Q: An arginine stands out on one helix of the target site, with glutamates close by. What protein is this, and what is set against it?

A: The target is a bacterial NUDIX hydrolase, and the design is a 75-residue minibinder. Every structure and every change in binding here comes from computation, not measurement.

Q: Then these are the starting sequences.

Target: MHDPFTGYVRVKVVCLFTHRGRLLAIDSFDPTKQQHFWVPIGGRVEFGETSSQAIVREVREELSAEIADLKRLGVLENLFTFDGGEGHEIVFVYDARFVDGAMYEADLVSGLEGEEPFTAHWIGPLVPAHDRPLYPDGLADLISDGGA

Binder: MIKFEKLPLGAYWSEDYPFEINGIKTTIRSIIFPKEPKGKPFLTIRVTTVDKKGKRKITNYRFYLTEEEVEELIR

Folding the sequences together gives this model.
Amino acid sequence: MHDPFTGYVRVKVVCLFTHRGRLLAIDSFDPTKQQHFWVPIGGRVEFGETSSQAIVREVREELSAEIADLKRLGVLENLFTFDGGEGHEIVFVYDARFVDGAMYEADLVSGLEGEEPFTAHWIGPLVPAHDRPLYPDGLADLISDGGA
Amino acid sequence: MIKFEKLPLGAYWSEDYPFEINGIKTTIRSIIFPKEPKGKPFLTIRVTTVDKKGKRKITNYRFYLTEEEVEELIR
């Protein structure tokens, strides 16, 4: 099944929540590749909002969480395949912290993307996590090696 | 009546309500997110569990609200 956005360039935002050398990431699966992969928390930038507004909104909607100390780390051009389709994204990458410290103590966080449930995990070591790829490519170059 | 405190980015949080059933420690907290430019306001019931092995899980149940309902709840 093809991604309904195949043939369009999308604007996305992601946020790298890190703690003690671990990154909060969503367990995702490509059924055509038969491959699990990790992606950070994030979503689409909607018409009329900045990328920083979008990540605040996405984290609120997906994880019911407030964030602070936002810092843009960079912008990635992400060209990829997923489920047999081609994807093309411009991805704003942020650093931030959760206001509620309980997020850092959880082993598992259930979230929603729209109405689709997902599970997020603190994966680590932060880099490299070689048993499943972390997408989009280029995130590792933007992640501070913060070993805590 | 549940009392909410406003946090720096505008969300409203209740106090935690802890209890334990069958060895599972549970905490419930209500969170109100006011209207954002691109989103409807909503209430979250956040359930945090710690099972017998100490595994911590956060589950969020989201309920969309009208702006009037938000004003009523945070009054």

Every mutation is in the binder and is compared with the baseline, the best design so far. The first step is Phe33 to Tyr with Phe42 to Leu. Which way does binding move?

A: Sharply downward, by prediction. Both phenylalanines sit on strands: Phe33 rests against target Arg60, Ser64, Ala65 and Glu66, and Phe42 against target Arg60 and Glu61. The variant has no reliable placement, so its contacts cannot separate the mutations.

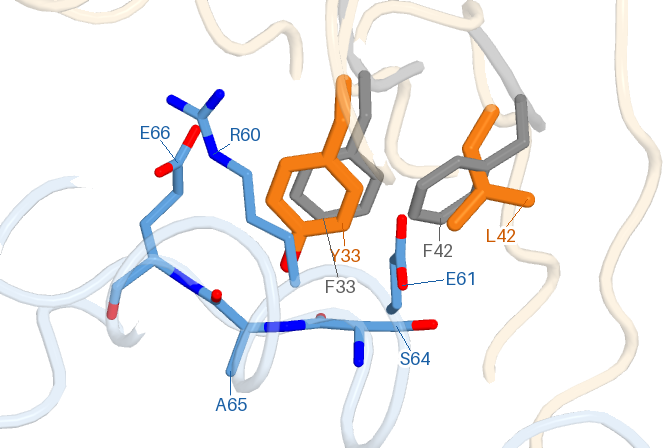
Phe33 to Tyr and Phe42 to Leu, overlaid on the earlier pose near target Arg60, Glu61 and Ser64, with old side chains gray, new ones orange and target residues blue. Each close-up shows one of several predicted models, with close polar atoms joined by dashes; the text goes by what most predictions agree on, which may be fewer bonds.

Q: Does Arg29 to Lys with Phe42 to Leu improve recognition of the target?

A: No, predicted recognition is far worse, again without a dependable pose. Arg29, on a strand, forms a salt bridge with target Asp100 in the baseline. Lysine keeps that charge, so suspicion falls on the recurring Leu42, though it is never tested alone.

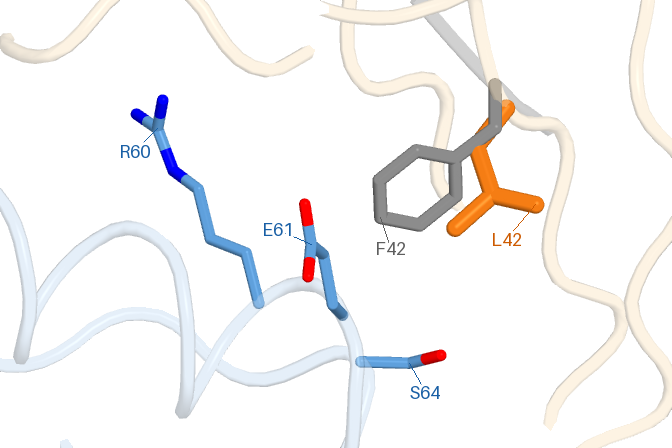
Phe42 to Leu beside target Arg60, Glu61 and Ser64.

Q: Briefly, Phe33 to Asp with Arg56 to Tyr?

A: The pair greatly impairs predicted binding and leaves the pose uncertain. Aspartate may be unwelcome near target Glu66, while tyrosine removes a positive charge beside target Glu105 and Asp107. Either could be responsible.

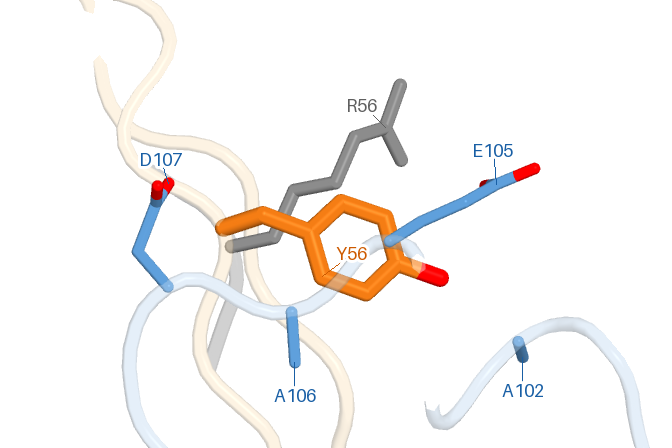
Arg56 to Tyr near target Glu105, Ala106 and Asp107.

Q: In which direction do Phe33 to Met and Thr59 to Arg take binding?

A: Upward: predicted binding improves, and this becomes the baseline. Met33 still lies against target Arg60 and Ser64 and adds a hydrogen bond involving the backbone with Arg60. Binder Leu9 and Gly10 gain backbone hydrogen bonds with target Glu66. Arg59 only grazes target Ser110, where threonine packed, so the flexible methionine seems the likelier contributor.

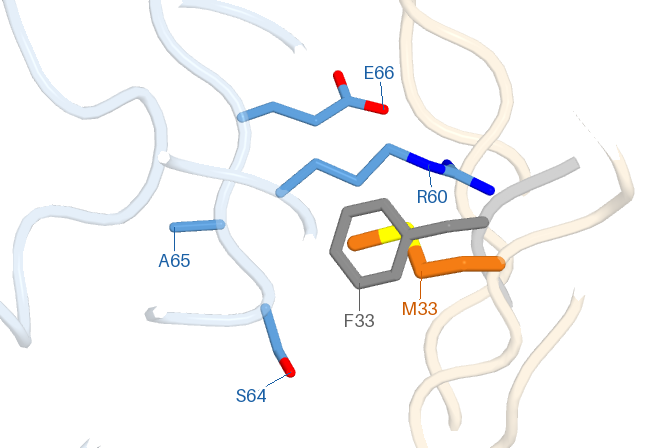
Phe33 to Met among target Arg60, Ser64, Ala65 and Glu66.

Q: Does Met33 to Phe with Lys57 to Arg give better recognition?

A: No, it is predicted to worsen. Arg57 gains packing on target Leu108 and a hydrogen bond to target Ser110. But Phe33 lacks methionine's hydrogen bond with target Arg60, and binder Ala11 loses hold of target Glu66.

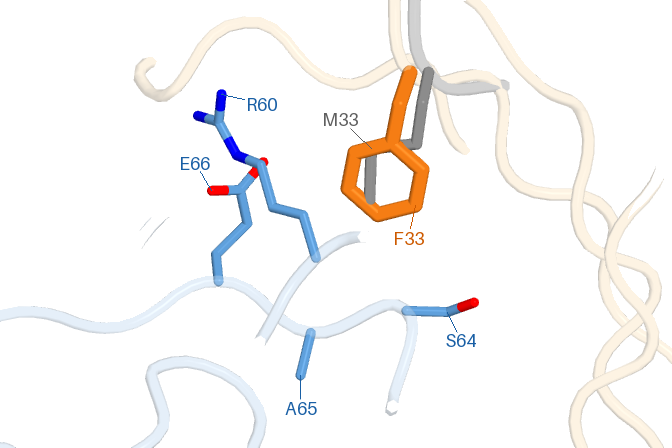
Met33 to Phe beside target Arg60, Ser64 and Glu66.

Q: And Met33 to Phe with Lys38 to Thr?

A: That impairs predicted binding. Lys38, in a loop, bonds to the backbone of target Phe47 and leans on target Glu49 and Arg57, whereas threonine just brushes that arginine. The hydrogen bond from position 33 disappears again.

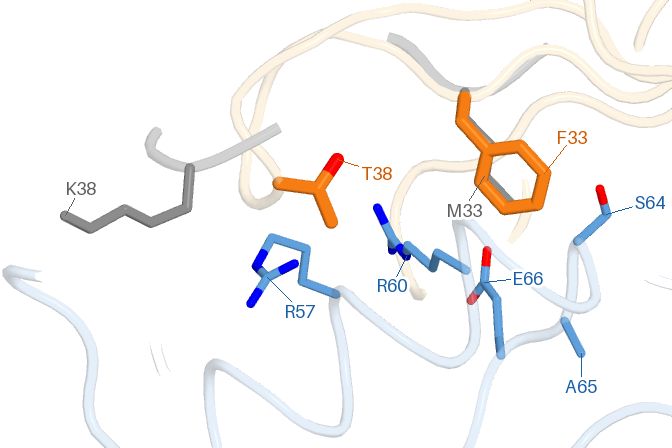
Lys38 to Thr and Met33 to Phe near target Arg57, Arg60 and Ser64, with the old binder overlaid on the new pose.

Q: Which way for Met33 to Phe with Arg56 to Lys?

A: Predicted binding deteriorates steeply. Lys56 keeps the backbone pairing with target Asp107 and Leu108 and gains a salt bridge to target Glu105, but leaves target Ala106. Binder Gly10 and Ala11 let go of target Glu66. Each return to Phe33 has lost ground, which suggests the rigid ring fits less well than methionine.

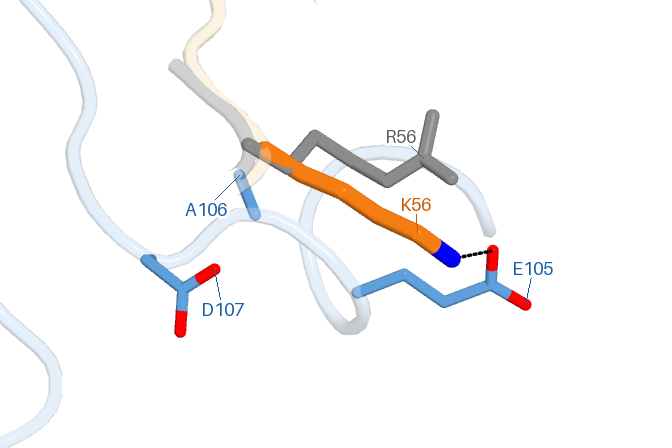
Arg56 to Lys beside target Glu105, Ala106 and Asp107.

Q: Is recognition improved by Gly10 to Lys with Asn60 to Val?

A: No, predicted recognition is about the same, and the baseline stays. Val60 trades asparagine's side-chain hydrogen bonds for packing on target Glu62, Leu63 and Ser64, plus backbone pairing with target Ser110. Lys10 loses glycine's bond to target Glu66. Gains and losses may cancel.

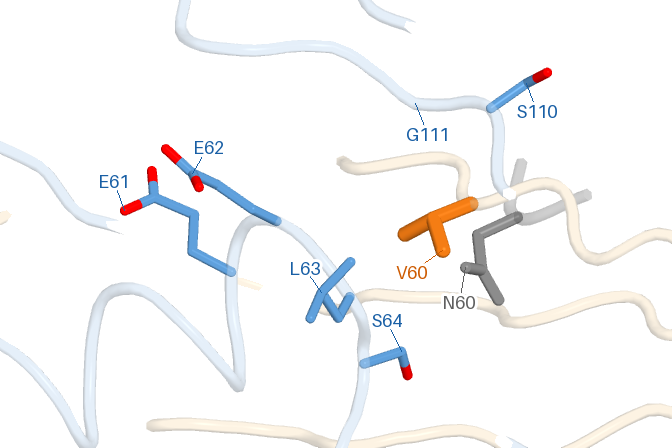
Asn60 to Val near target Glu62, Leu63, Ser64 and Ser110.

Q: In short, Leu9 to Phe with Trp13 to Phe?

A: Predicted binding suffers. Phe9, in a loop, reaches target Ala68 and Val99, and its backbone hydrogen bond switches from target Glu66 to Arg60. Phe13 still meets target Asp100. The smaller ring may cover it less well, but the contacts offer no clear explanation.

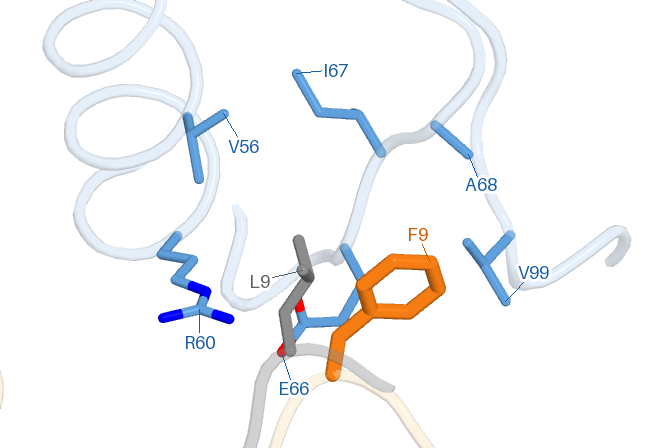
Leu9 to Phe near target Arg60, Glu66, Ala68 and Val99.

Q: Where does binding go with Arg29 to Gln and Arg59 to Lys?

A: Downward, in the prediction. Neutral glutamine gives up the salt bridge to target Asp100, and Lys59 settling against target Ser110 apparently does not compensate.

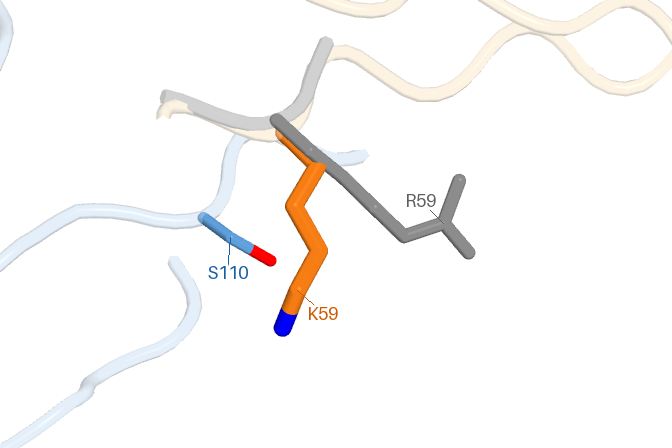
Arg59 to Lys beside target Ser110.

Q: Do Leu7 to Asn and Gly10 to Asn help recognition?

A: No, it is expected to worsen. Leu7 packs against target Glu66 and Gly10 bonds to it through the backbone; Asn7 makes no lasting contact and Asn10 hardly any. Binder Leu9 and Ala11 lose their bonds to that glutamate too, so this stretch seems to loosen.

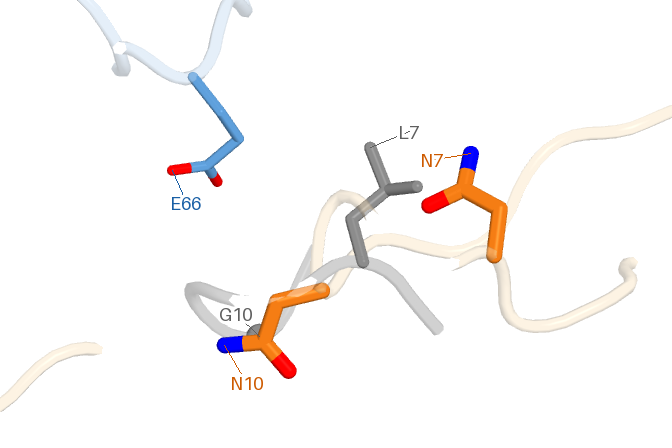
Gly10 to Asn and Leu7 to Asn near target Glu66.

Q: What of Lys38 to Tyr with Arg46 to Asp?

A: Predicted binding is badly impaired, with no trustworthy pose. Arg46 reaches from its strand to the backbone of target Leu63 and Ser64 and pairs with target Asp100. Aspartate cannot donate those hydrogen bonds and would face a like charge. Replacing Lys38 near target Glu49 may also hurt.

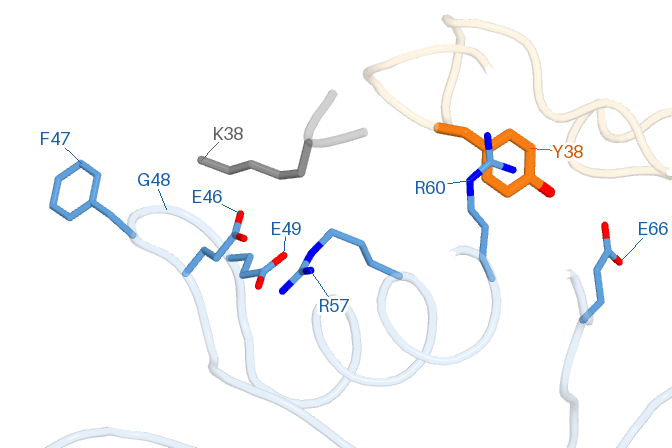
Lys38 to Tyr, overlaid on the earlier pose near target Phe47, Glu49 and Arg57.

Q: Which direction for Leu9 to Phe with Pro37 to Leu?

A: Upward in predicted binding, and both enter the baseline. Proline makes no steady contact, but Leu37 lies against target Arg60 and forms a backbone hydrogen bond with it, perhaps because the loop is freer. Phe9 touches target Glu66 and Val99, although the nearby backbone bonds to Glu66 are lost. Its earlier setback evidently does not rule it out.

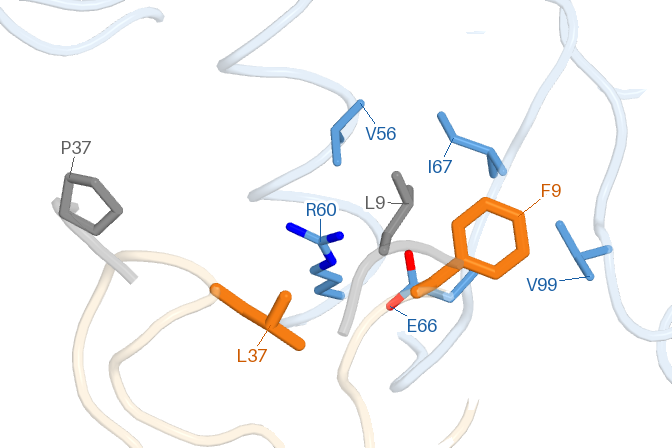
Leu9 to Phe and Pro37 to Leu near target Arg60, Glu66 and Val99.

Q: Does recognition benefit from Phe9 to Tyr with Arg62 to His?

A: No, the prediction is much worse. Arg62, on a strand, bonds to the backbone of target Glu61, Leu112 and Gly114. The shorter histidine keeps Glu61 and finds target Glu62 and Ser64, but drops the other bonds, so reach and charge may matter. Tyr9 also loses target Val99.

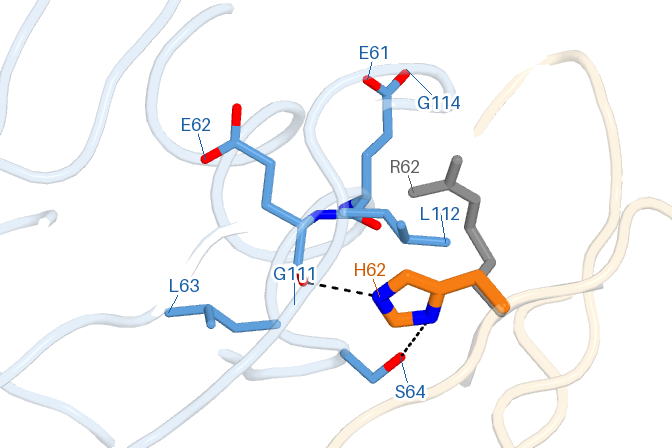
Arg62 to His among target Glu61, Ser64, Leu112 and Gly114.

Q: Briefly, Arg56 to Met with Lys57 to Trp?

A: There is little predicted effect, so neither is kept. Met56 preserves arginine's packing and backbone bonds, suggesting that charge is dispensable there. Trp57 gains contact with target Leu108 and Ser110, while binder Leu37 loses target Arg60.

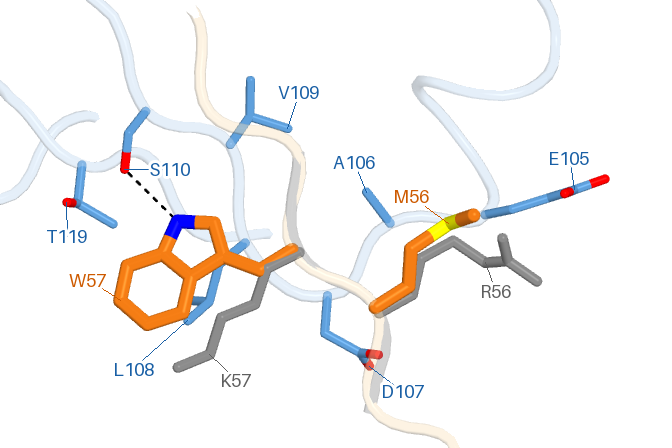
Arg56 to Met and Lys57 to Trp along target Glu105 to Ser110.

Q: How does binding shift with Lys38 to Thr and Lys57 to Arg?

A: It is predicted to improve, giving a new baseline. Lys38 has no steady partner by now, whereas Thr38 nestles against target Arg60 and Glu61. Arg57 packs on target Leu108, which lysine only skims. Both mutations earlier lost ground alongside Phe33, so their setting appears to matter.

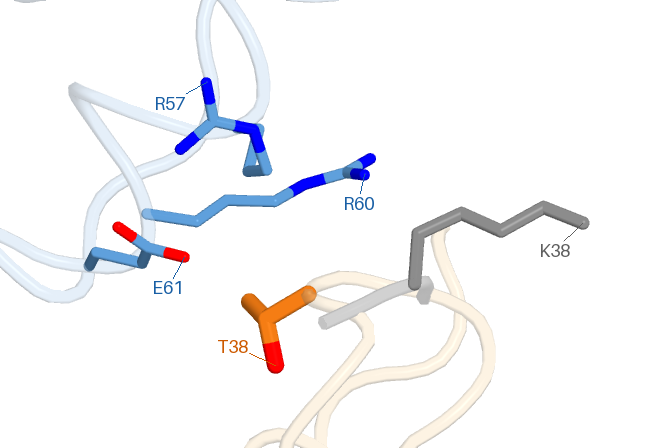
Lys38 to Thr near target Arg57, Arg60 and Glu61.

Q: Does Leu37 to Tyr with Arg46 to Met improve recognition?

A: No, predicted recognition falls a long way. Tyr37 stays against target Arg60 but loses the backbone bond. Met46 forfeits both the hydrogen bonds to target Leu63 and Ser64 and the salt bridge to target Asp100. Binder Arg29 picks up that aspartate, apparently without making good the loss.

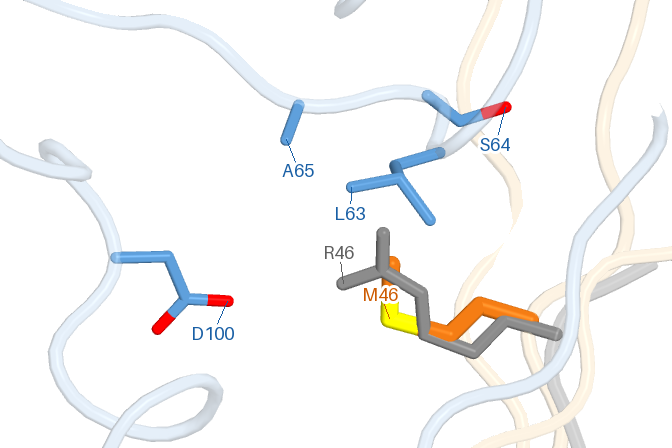
Arg46 to Met near target Leu63, Ser64 and Asp100.

Q: Which design comes out best?

A: The one carrying Phe9, Met33, Leu37, Thr38, Arg57 and Arg59. Its predicted binding is far better than at the start, and its modelled interface is confident.

Final binder: MIKFEKLPFGAYWSEDYPFEINGIKTTIRSIIMPKELTGKPFLTIRVTTVDKKGKRRIRNYRFYLTEEEVEELIR

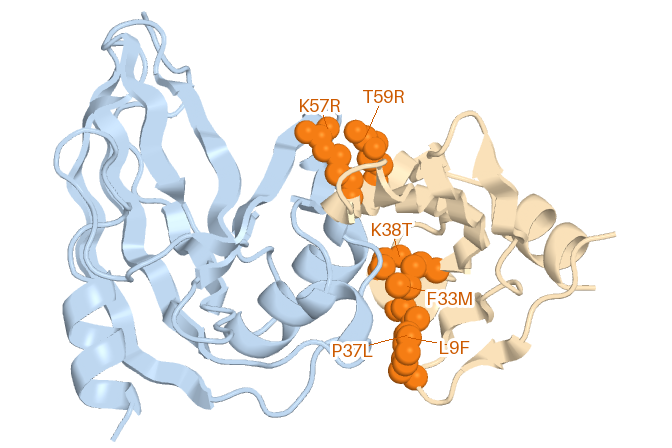
The final complex, with the target pale blue, the binder pale orange and side chains that differ from the start as orange spheres.

Q: What does this target want from a binder?

A: The predictions favor nonaromatic side chains around target Arg60: flexible Met33, aliphatic Leu37 and small Thr38. Aromatic Phe9, Trp13 and Phe42 cover target Glu66, Asp100 and Glu61, respectively. Long, positive hydrogen-bond donors suit binder positions 46 and 62, where arginines reach the target backbone, and Thr44 supplies a hydroxyl to target Ser64. Binder positions 56, 58 and 60 pair backbone to backbone with the target from Asp107 to Ser110, supported by hydrophobic Ile58, with some freedom of side chain at 56 and 60.

The predictions argue against replacing Arg46 or Arg62, shrinking Phe42, or putting a ring or an acid at 33. Because mutations always come in pairs, each individual preference remains an inference.